The target was a DUF2442 domain-containing protein from Pedobacter.

Target sequence: MDVETNAMEPFEITVLTGGREEQLVVLVDPNDSKYQVFEEQSFLGKIWADIDEVGIIWSSADLIAPELVQQIGEQIEIYDQ

Starting minibinder sequence: SLQEEMDREMLEIMRGQIREQGAEQLKALERLPDEGAAADLRRKVADVLREADEAEDLEEIQEPFQRILRTLLQLRRAFKEAAAQ

Computed backbone of the complex, before any changes:
Amino acid sequence: MDVETNAMEPFEITVLTGGREEQLVVLVDPNDSKYQVFEEQSFLGKIWADIDEVGIIWSSADLIAPELVQQIGEQIEIYDQ
Amino acid sequence: SLQEEMDREMLEIMRGQIREQGAEQLKALERLPDEGAAADLRRKVADVLREADEAEDLEEIQEPFQRILRTLLQLRRAFKEAAAQ
């Protein structure tokens, strides 16, 4: 394996949508430090942890349901542990 | 070569991201007591910033880049715990 490749390799998380478990793939974009999220190779959008006046929240600029954004962020936090 | 120029540009992009993230995290840490987990995080962020400044290629910048993302999530946990009090 080339040690000069991006150390942030894609990883998989599990979320619940409509009571059904779905597998998503997450890949960090080194250009802006945001998480790219894919469902079966379809790009769903980017999410990121954002620092605001009440603390740190999960944000997205794409059309991802707010509850799903929070769920994805939570699973990223669990993976990182 | 073109590849070497591209690698150098990516190194500086990643270093810039780490610097920006680190600065924001240190500022946010001022909102937490300078003790315990927050003090540990402040030291970790300072270490990451130093390592990023010292990195000379894409291989060396990878670890600091991963760590600054990790410290952000740890900071988020610290804020959630403080809010629960």
């Amino acid at each position: 394996m080339d040690v000069e490749t991006n150390a942030m390799e894609p990883f998989e998380i599990t979320v619940l949508t409509g009571g059904r478990e779905e597998q998503l793939v997450v890949l960090v974009d080194p250009n802006d430090s945001k998480y790219q999220v894919f469902e079966e190779q379809s790009f769903l959008g980017k999410i990121w942890a954002d620092i605001d006046e009440v603390g740190i929240i999960w944000s997205s600029a794409d059309l991802i349901a707010p509850e799903l954004v929070q769920q994805i962020g939570e699973q990223i936090e669990i993976y990182d542990q | 070569s073109l590849q070497e120029e591209m690698d150098r540009e990516m190194l500086e992009i990643m270093r810039g991201q780490i610097r920006e993230q680190g600065a924001e995290q240190l500022k946010a840490l001022e909102r937490l007591p300078d003790e315990g987990a927050a003090a540990d995080l402040r030291r970790k962020v300072a270490d990451v910033l130093r390592e990023a400044d010292e990195a000379e290629d894409l291989e060396e910048i990878q670890e600091p880049f991963q760590r600054i993302l990790r410290t952000l999530l740890q900071l988020r946990r610290a804020f959630k715990e403080a809010a629960a009090q």

All structures and binding effects described here were computed, and none was measured.

## Round 1

With Met14Tyr + Leu69Ala, the binder was predicted to bind far worse, and the starting design remained the current lead. Binder Met14, in helix 1, had rested against target Pro30, while Leu69, in helix 3, had covered target Val28. The variant could not be placed reliably on the target. Tyrosine may have crowded the proline, or alanine may have left a hydrophobic gap.

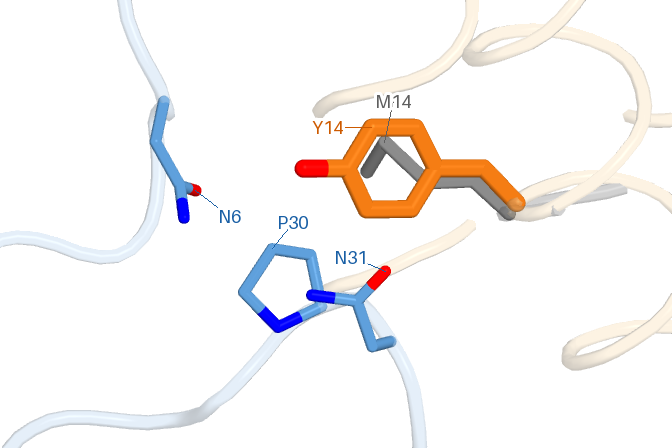
Met14Tyr is overlaid on the earlier pose near target Asn6, Pro30 and Asn31, with the old side chain gray, the new one orange and target residues blue. Throughout, dashed lines are the polar contacts of just the one model drawn; the description keeps to bonds found in a majority of the models.

## Round 2

Gln66Met + Thr71Val left the modelled interface about as good as before, and the pair was not kept. In helix 3, binder Gln66 had packed against target Ala7, whereas methionine leaned on neighboring Met8. Neither threonine nor valine at binder position 71 made a consistent target contact.

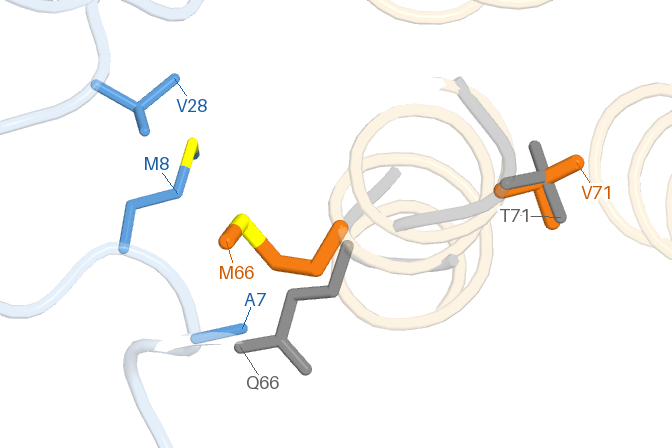
Gln66Met + Thr71Val is shown with target Ala7, Met8 and Val28.

## Round 3

Gln66Met + Arg67Ala made the design more likely to bind, by the model, and it became the current lead. Binder Met66 kept glutamine's contact with target Ala7, plausibly a good match for a nonpolar side chain. Position 67 had no lasting target contact before or after, and binder Arg70 lost its salt bridge to target Asp80. Since Met66 had brought no net gain alongside Val71, its partner replacement seemed to matter, though the contacts did not show why.

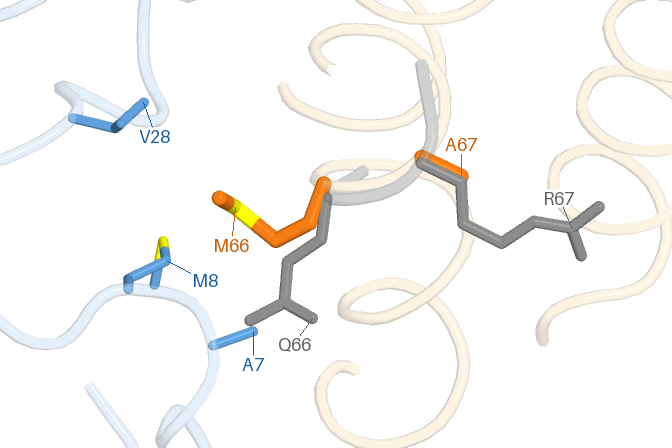
Gln66Met + Arg67Ala appears with target Ala7, Met8 and Val28.

## Round 4

After Leu75Met + Arg76Phe, both in helix 3, the modelled interface deteriorated sharply. Binder Arg76 had hydrogen-bonded to the backbone of target Ile56, packed against that residue and formed a salt bridge with Glu77. Phenylalanine, with no charge or side-chain donor, kept only the Ile56 packing. Binder position 75 shifted from target Ile56 to Ile51.

Elsewhere, binder Arg31 lost its hydrogen bond to the target's Glu53 backbone, and binder Leu72 and Phe79 came away from target Ala49 and Gly55, respectively. Losing the polar anchor was a plausible cause, although Met75 could have contributed.

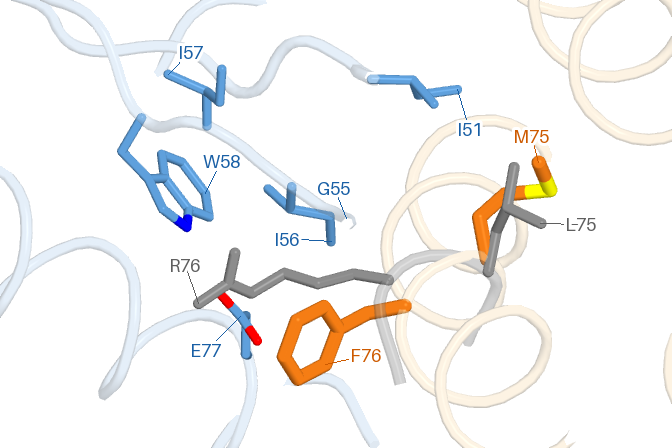
Leu75Met + Arg76Phe is drawn with target Ile51, Gly55, Ile56, Trp58 and Glu77.

## Round 5

Glu35Pro + Glu60Gln was predicted to bind better and was carried forward in the current lead. Binder positions 35, in helix 2, and 60, in helix 3, made no steady target contact in either form, so contacts did not explain the gain. Removing negative charge may have suited this acidic target, or proline may have stiffened the start of its helix.

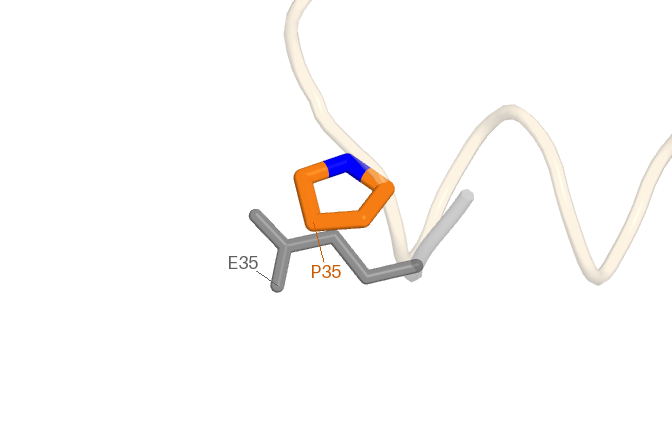
Glu35Pro is shown, with no target residue close enough to be drawn.

## Round 6

Phe65Trp + Arg76Gln left the binder much less likely to bind, by the model, with no dependable pose. Binder Phe65, in helix 3, had sat among target Ala7, Val28, Pro30 and Ser33, where tryptophan might have been too large. Glutamine at binder position 76 could still donate hydrogen bonds, but was shorter than arginine and could not form the salt bridge to target Glu77. As in round 4, removing this charge accompanied a large loss.

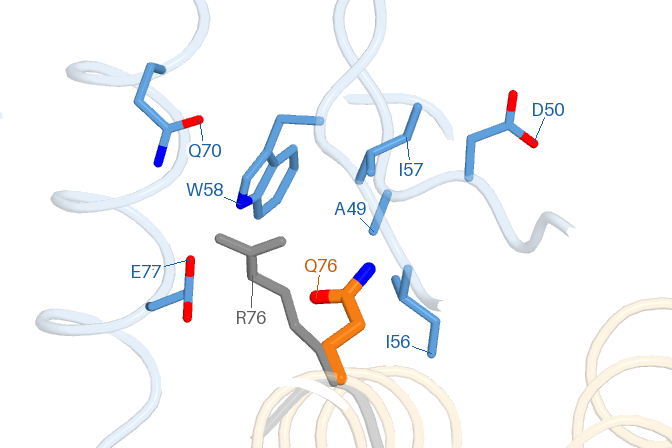
Arg76Gln is superimposed on the earlier pose near target Ile56, Trp58 and Glu77.

## Round 7

For Met10Gln + Arg31Lys, both in helix 1, predicted binding was far worse. Binder Met10 had packed on target Pro30, but the more polar glutamine only grazed Pro30 and Asn31. Binder Arg31 had hydrogen-bonded to the backbone of target Asp52 and lain against Glu53, whereas lysine merely brushed them. Binder Leu72 also lost contact with target Ile56. Lysine preserved the charge, which suggested that this target loop needed arginine's reach and broad hydrogen-bonding group.

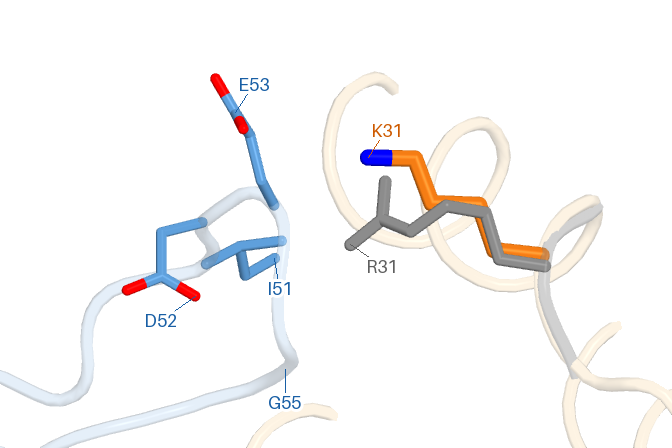
Arg31Lys is shown beside target Ile51, Asp52, Glu53 and Gly55.

## Round 8

Glu63Arg + Leu69Arg caused the modelled interface to deteriorate severely, and no trustworthy pose emerged. Binder Glu63, in helix 3, had made no regular target contact, while Leu69 had packed on target Val28. Arginine at 69 would have brought a charge against that hydrophobic residue. Together with the alanine of round 1, this suggested a need for both bulk and nonpolar character, although neither replacement was tested alone.

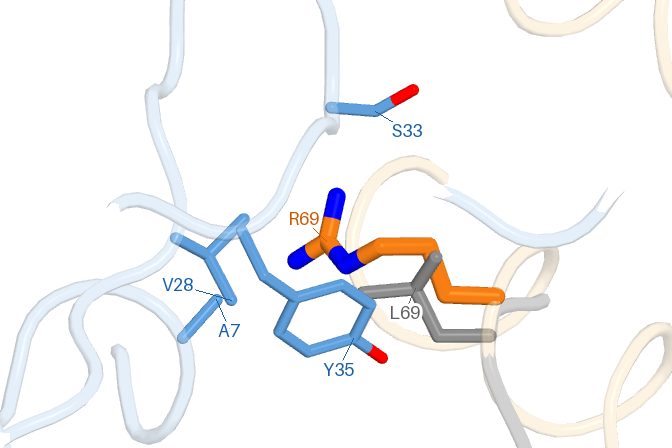
Leu69Arg is drawn with target Ala7, Val28, Ser33 and Tyr35.

## Round 9

The variant carrying Arg70Ile + Leu73Tyr was predicted to bind much worse. In helix 3 of the current lead, binder Arg70 only skimmed target Asp80, while Leu73 nestled against target Trp58, Glu77 and Asp80. The variant's placement was too uncertain to assign new contacts. Tyrosine may have overfilled leucine's space, and isoleucine removed a positive charge beside an acidic target helix.

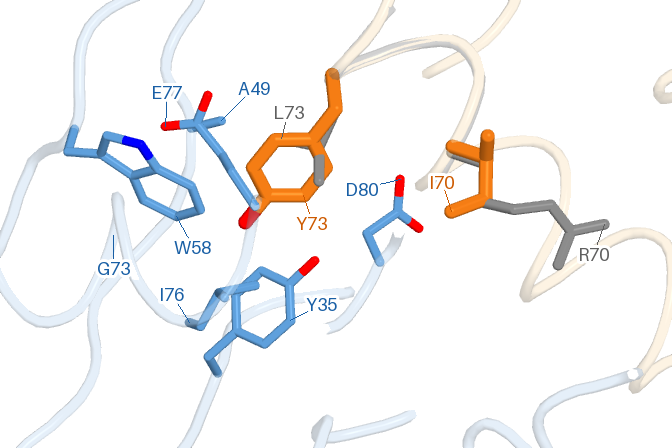
Arg70Ile + Leu73Tyr is laid over the earlier pose near target Tyr35, Trp58, Glu77 and Asp80.

## Round 10

With Ala28Arg + Leu75Ile, the design was far less likely to bind, by the model, and lacked a convincing pose. Binder Ala28, in helix 1, had packed against target Ile51, and binder Leu75 against target Ile56. A long, charged arginine may have fitted poorly where a methyl group had met the target. Isoleucine kept leucine's hydrophobicity, but its branching next to the backbone could have altered the packing.

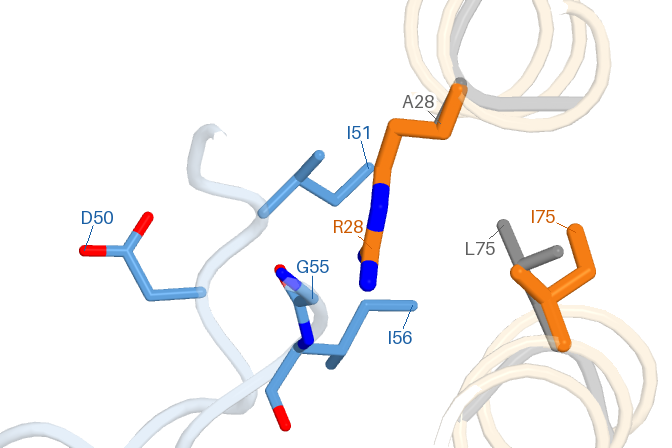
Ala28Arg + Leu75Ile is overlaid on the earlier pose beside target Asp50, Ile51, Gly55 and Ile56.

## Round 11

Gln62Arg + Leu75Ile brought a large deterioration in the modelled interface. Binder Gln62, in helix 3, had lightly touched target Asn6, Ala7 and Met8, and arginine packed more fully against Asn6 and Met8. However, binder position 75 moved from target Ile56 to Ile51, as it had with methionine, and binder Phe79 also lost Ile56. Poorer coverage of Ile56 may have outweighed the added packing.

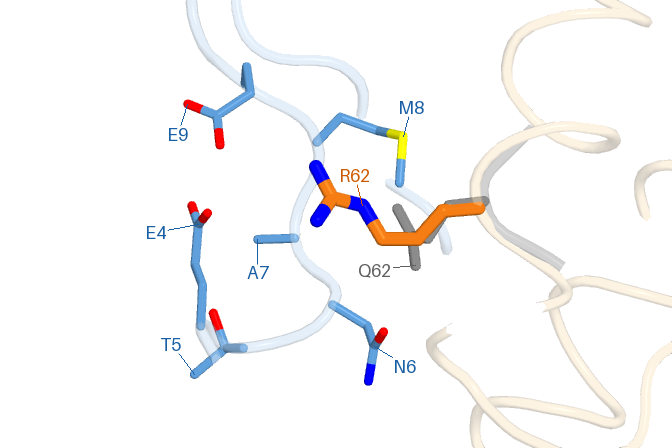
Gln62Arg is shown with target residues Glu4 through Glu9.

## Round 12

Ala28Ile + Leu72Ser gave a design predicted to bind far worse. Binder Ile28 still packed on target Ile51, as alanine had. Binder Leu72, in helix 3, had spanned target Ala49, Ile51 and Ile56, but the small, polar serine made only glancing contact with Ile51. New packing between binder Arg77 and target Gln81 did not compensate. The uncovered hydrophobic patch was the likeliest explanation, though crowding by Ile28 remained possible.

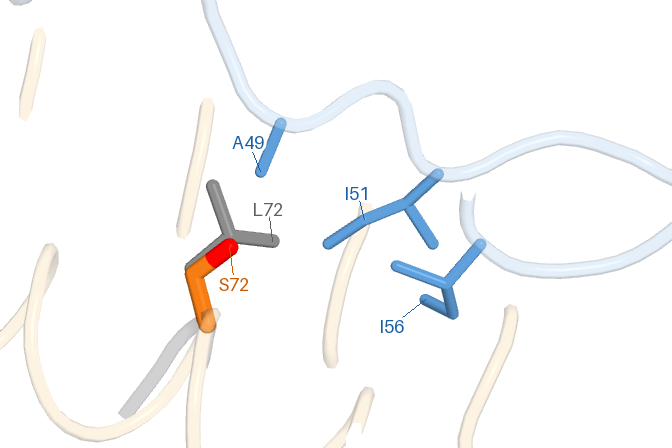
Leu72Ser is drawn facing target Ala49, Ile51 and Ile56.

## Round 13

Following Gln17Tyr + Leu73Ile, the model found binding much less likely and gave no reliable pose. Binder Gln17, in helix 1, had hydrogen-bonded to the backbone of target Asn31 and to Ser33, while packing against Asn31 and Asp32. A rigid tyrosine ring was unlikely to reproduce that arrangement. Isoleucine at binder position 73 changed the shape presented to target Trp58, Glu77 and Asp80. Along with round 9, this hinted that leucine's particular shape mattered there.

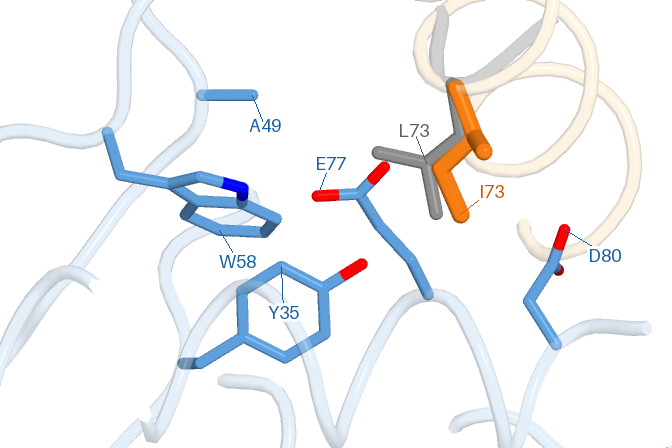
Leu73Ile is superimposed on the earlier pose near target Tyr35, Trp58, Glu77 and Asp80.

## Round 14

Met10Ser + Gln17Tyr was predicted to bind much worse, and its position on the target was unresolved. Serine was probably too short and polar to replace binder Met10 against target Pro30, consistent with glutamine's weak contact in round 7. Tyrosine again removed the binder amide that had bonded to target Asn31 and Ser33. Both replacements faced the same target loop, and either could have been responsible.

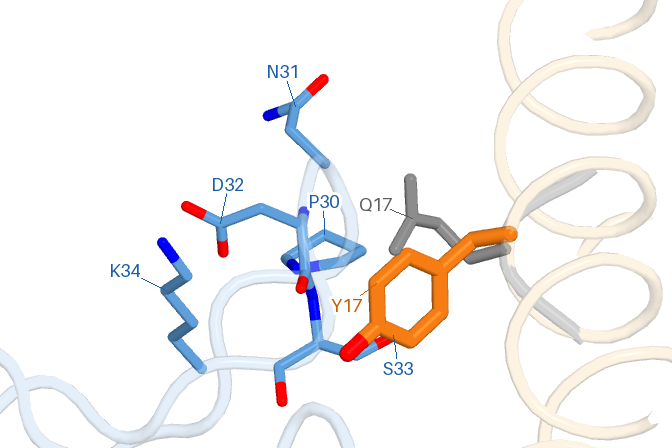
Gln17Tyr is laid over the earlier pose alongside target residues Pro30 through Lys34.

## Round 15

With Arg31Ala + Arg70Phe, the modelled interface deteriorated greatly, leaving no credible pose. Alanine could not supply binder Arg31's hydrogen bond to the target's Asp52 backbone or its packing on Glu53. Phenylalanine replaced binder Arg70's light touch on target Asp80 with an uncharged ring. Losing both positive charges near acidic target residues may have compounded the damage.

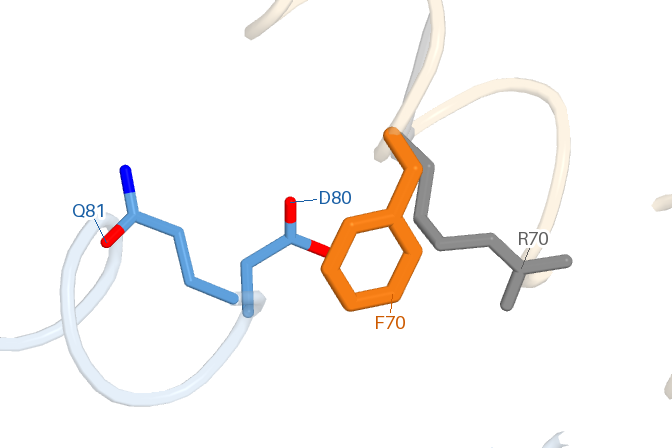
Arg70Phe is overlaid on the earlier pose next to target Asp80 and Gln81.

## Round 16

Gln62Glu + Thr71Val improved the modelled interface, and this design became the current lead. Where binder Gln62 had only brushed target Asn6, Ala7 and Met8, glutamate settled against Met8. Binder Met66 also gained packing on target Val28, while position 71 still had no steady target contact. Closer packing in this region may have explained the gain. Val71 had been part of a neutral pair in round 2, but that different background did not establish Glu62 as the cause.

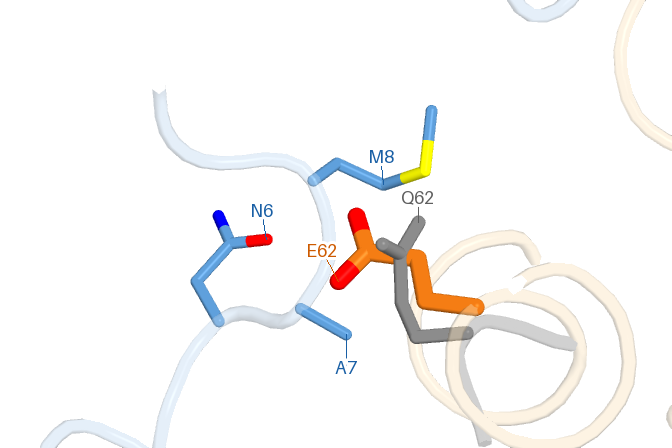
Gln62Glu is shown with target Asn6, Ala7 and Met8.

## Round 17

Glu24Ile + Arg31Asp made binding far less likely, by the model, and no pose could be trusted. Binder Glu24, in helix 1, had scarcely reached target Ile51. Binder Arg31 had been hydrogen-bonding to the backbones of target Asp52 and Glu53 and packing on Glu53. Aspartate could not donate those bonds and would probably have been repelled by the acidic loop. Lysine, alanine and aspartate had each accompanied large losses here, pointing to a specific need for arginine.

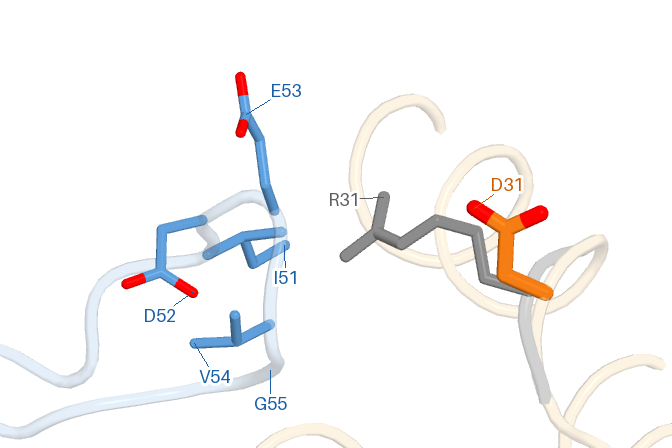
Arg31Asp is superimposed on the earlier pose beside target residues Ile51 through Gly55.

## Round 18

For Met66Ile + Leu75His, the prediction was much worse binding, and the current lead stood. Binder Ile66 kept methionine's contact with target Ala7 but did not reach Val28. Binder His75 still packed on target Ile56, although binder Phe79 lost its contact there. Binder Arg70 regained its salt bridge to target Asp80 without rescuing the design. Reduced hydrophobic packing at both ends of the interface probably mattered more.

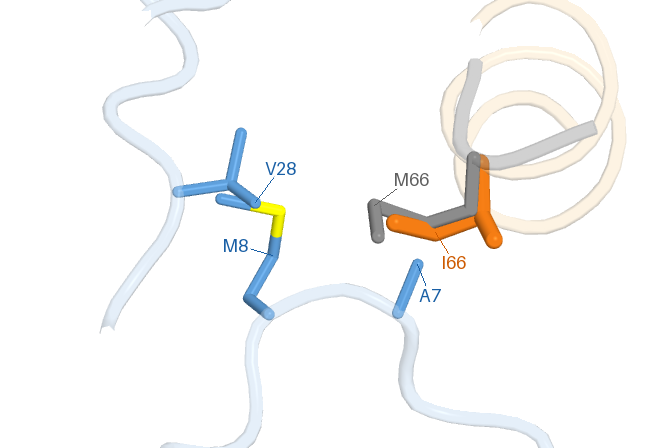
Met66Ile is drawn with target Ala7, Met8 and Val28.

## What the predictions favored

The best design overall came from round 16 and carried Glu35Pro + Glu60Gln + Gln62Glu + Gln66Met + Arg67Ala + Thr71Val. It was predicted to bind far better than the starting design, with a confidently modelled interface.

Final sequence: SLQEEMDREMLEIMRGQIREQGAEQLKALERLPDPGAAADLRRKVADVLREADEAEDLEQIEEPFMAILRVLLQLRRAFKEAAAQ

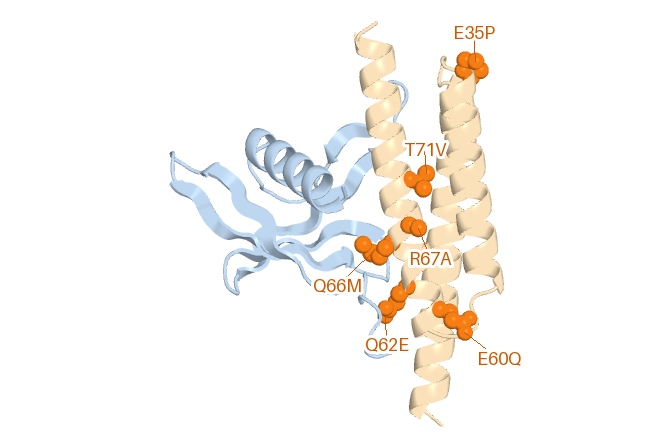
The final complex is shown with the target pale blue, the binder pale orange and side chains that differ from the start as orange spheres.

Because replacements came in pairs, preferences at single positions remained inferences. The predictions favored closely fitted nonpolar side chains along binder helix 3: Phe65, Met66 and Leu69 around target Val28, Leu72 over target Ala49, Ile51 and Ile56, Leu73 against target Trp58, and Leu75 and Phe79 on target Ile56. In binder helix 1, they favored methionines at 10 and 14 against target Pro30 and a small Ala28 against target Ile51.

The favored polar anchors were binder Gln17 for target Asn31 and Ser33, binder Arg31 for the backbone of target Asp52 and Glu53, and binder Arg76 for the target's Ile56 backbone and Glu77. Binder Glu62 suited the edge by target Met8, and Arg70 stayed beside target Asp80, although that salt bridge appeared dispensable.

The predictions argued against replacing the anchors, putting small or polar residues in place of the packing leucines and methionines, forcing larger rings into fitted sites, or treating isoleucine as equivalent to leucine. They favored keeping this core intact and varying its edges and the positions away from the target.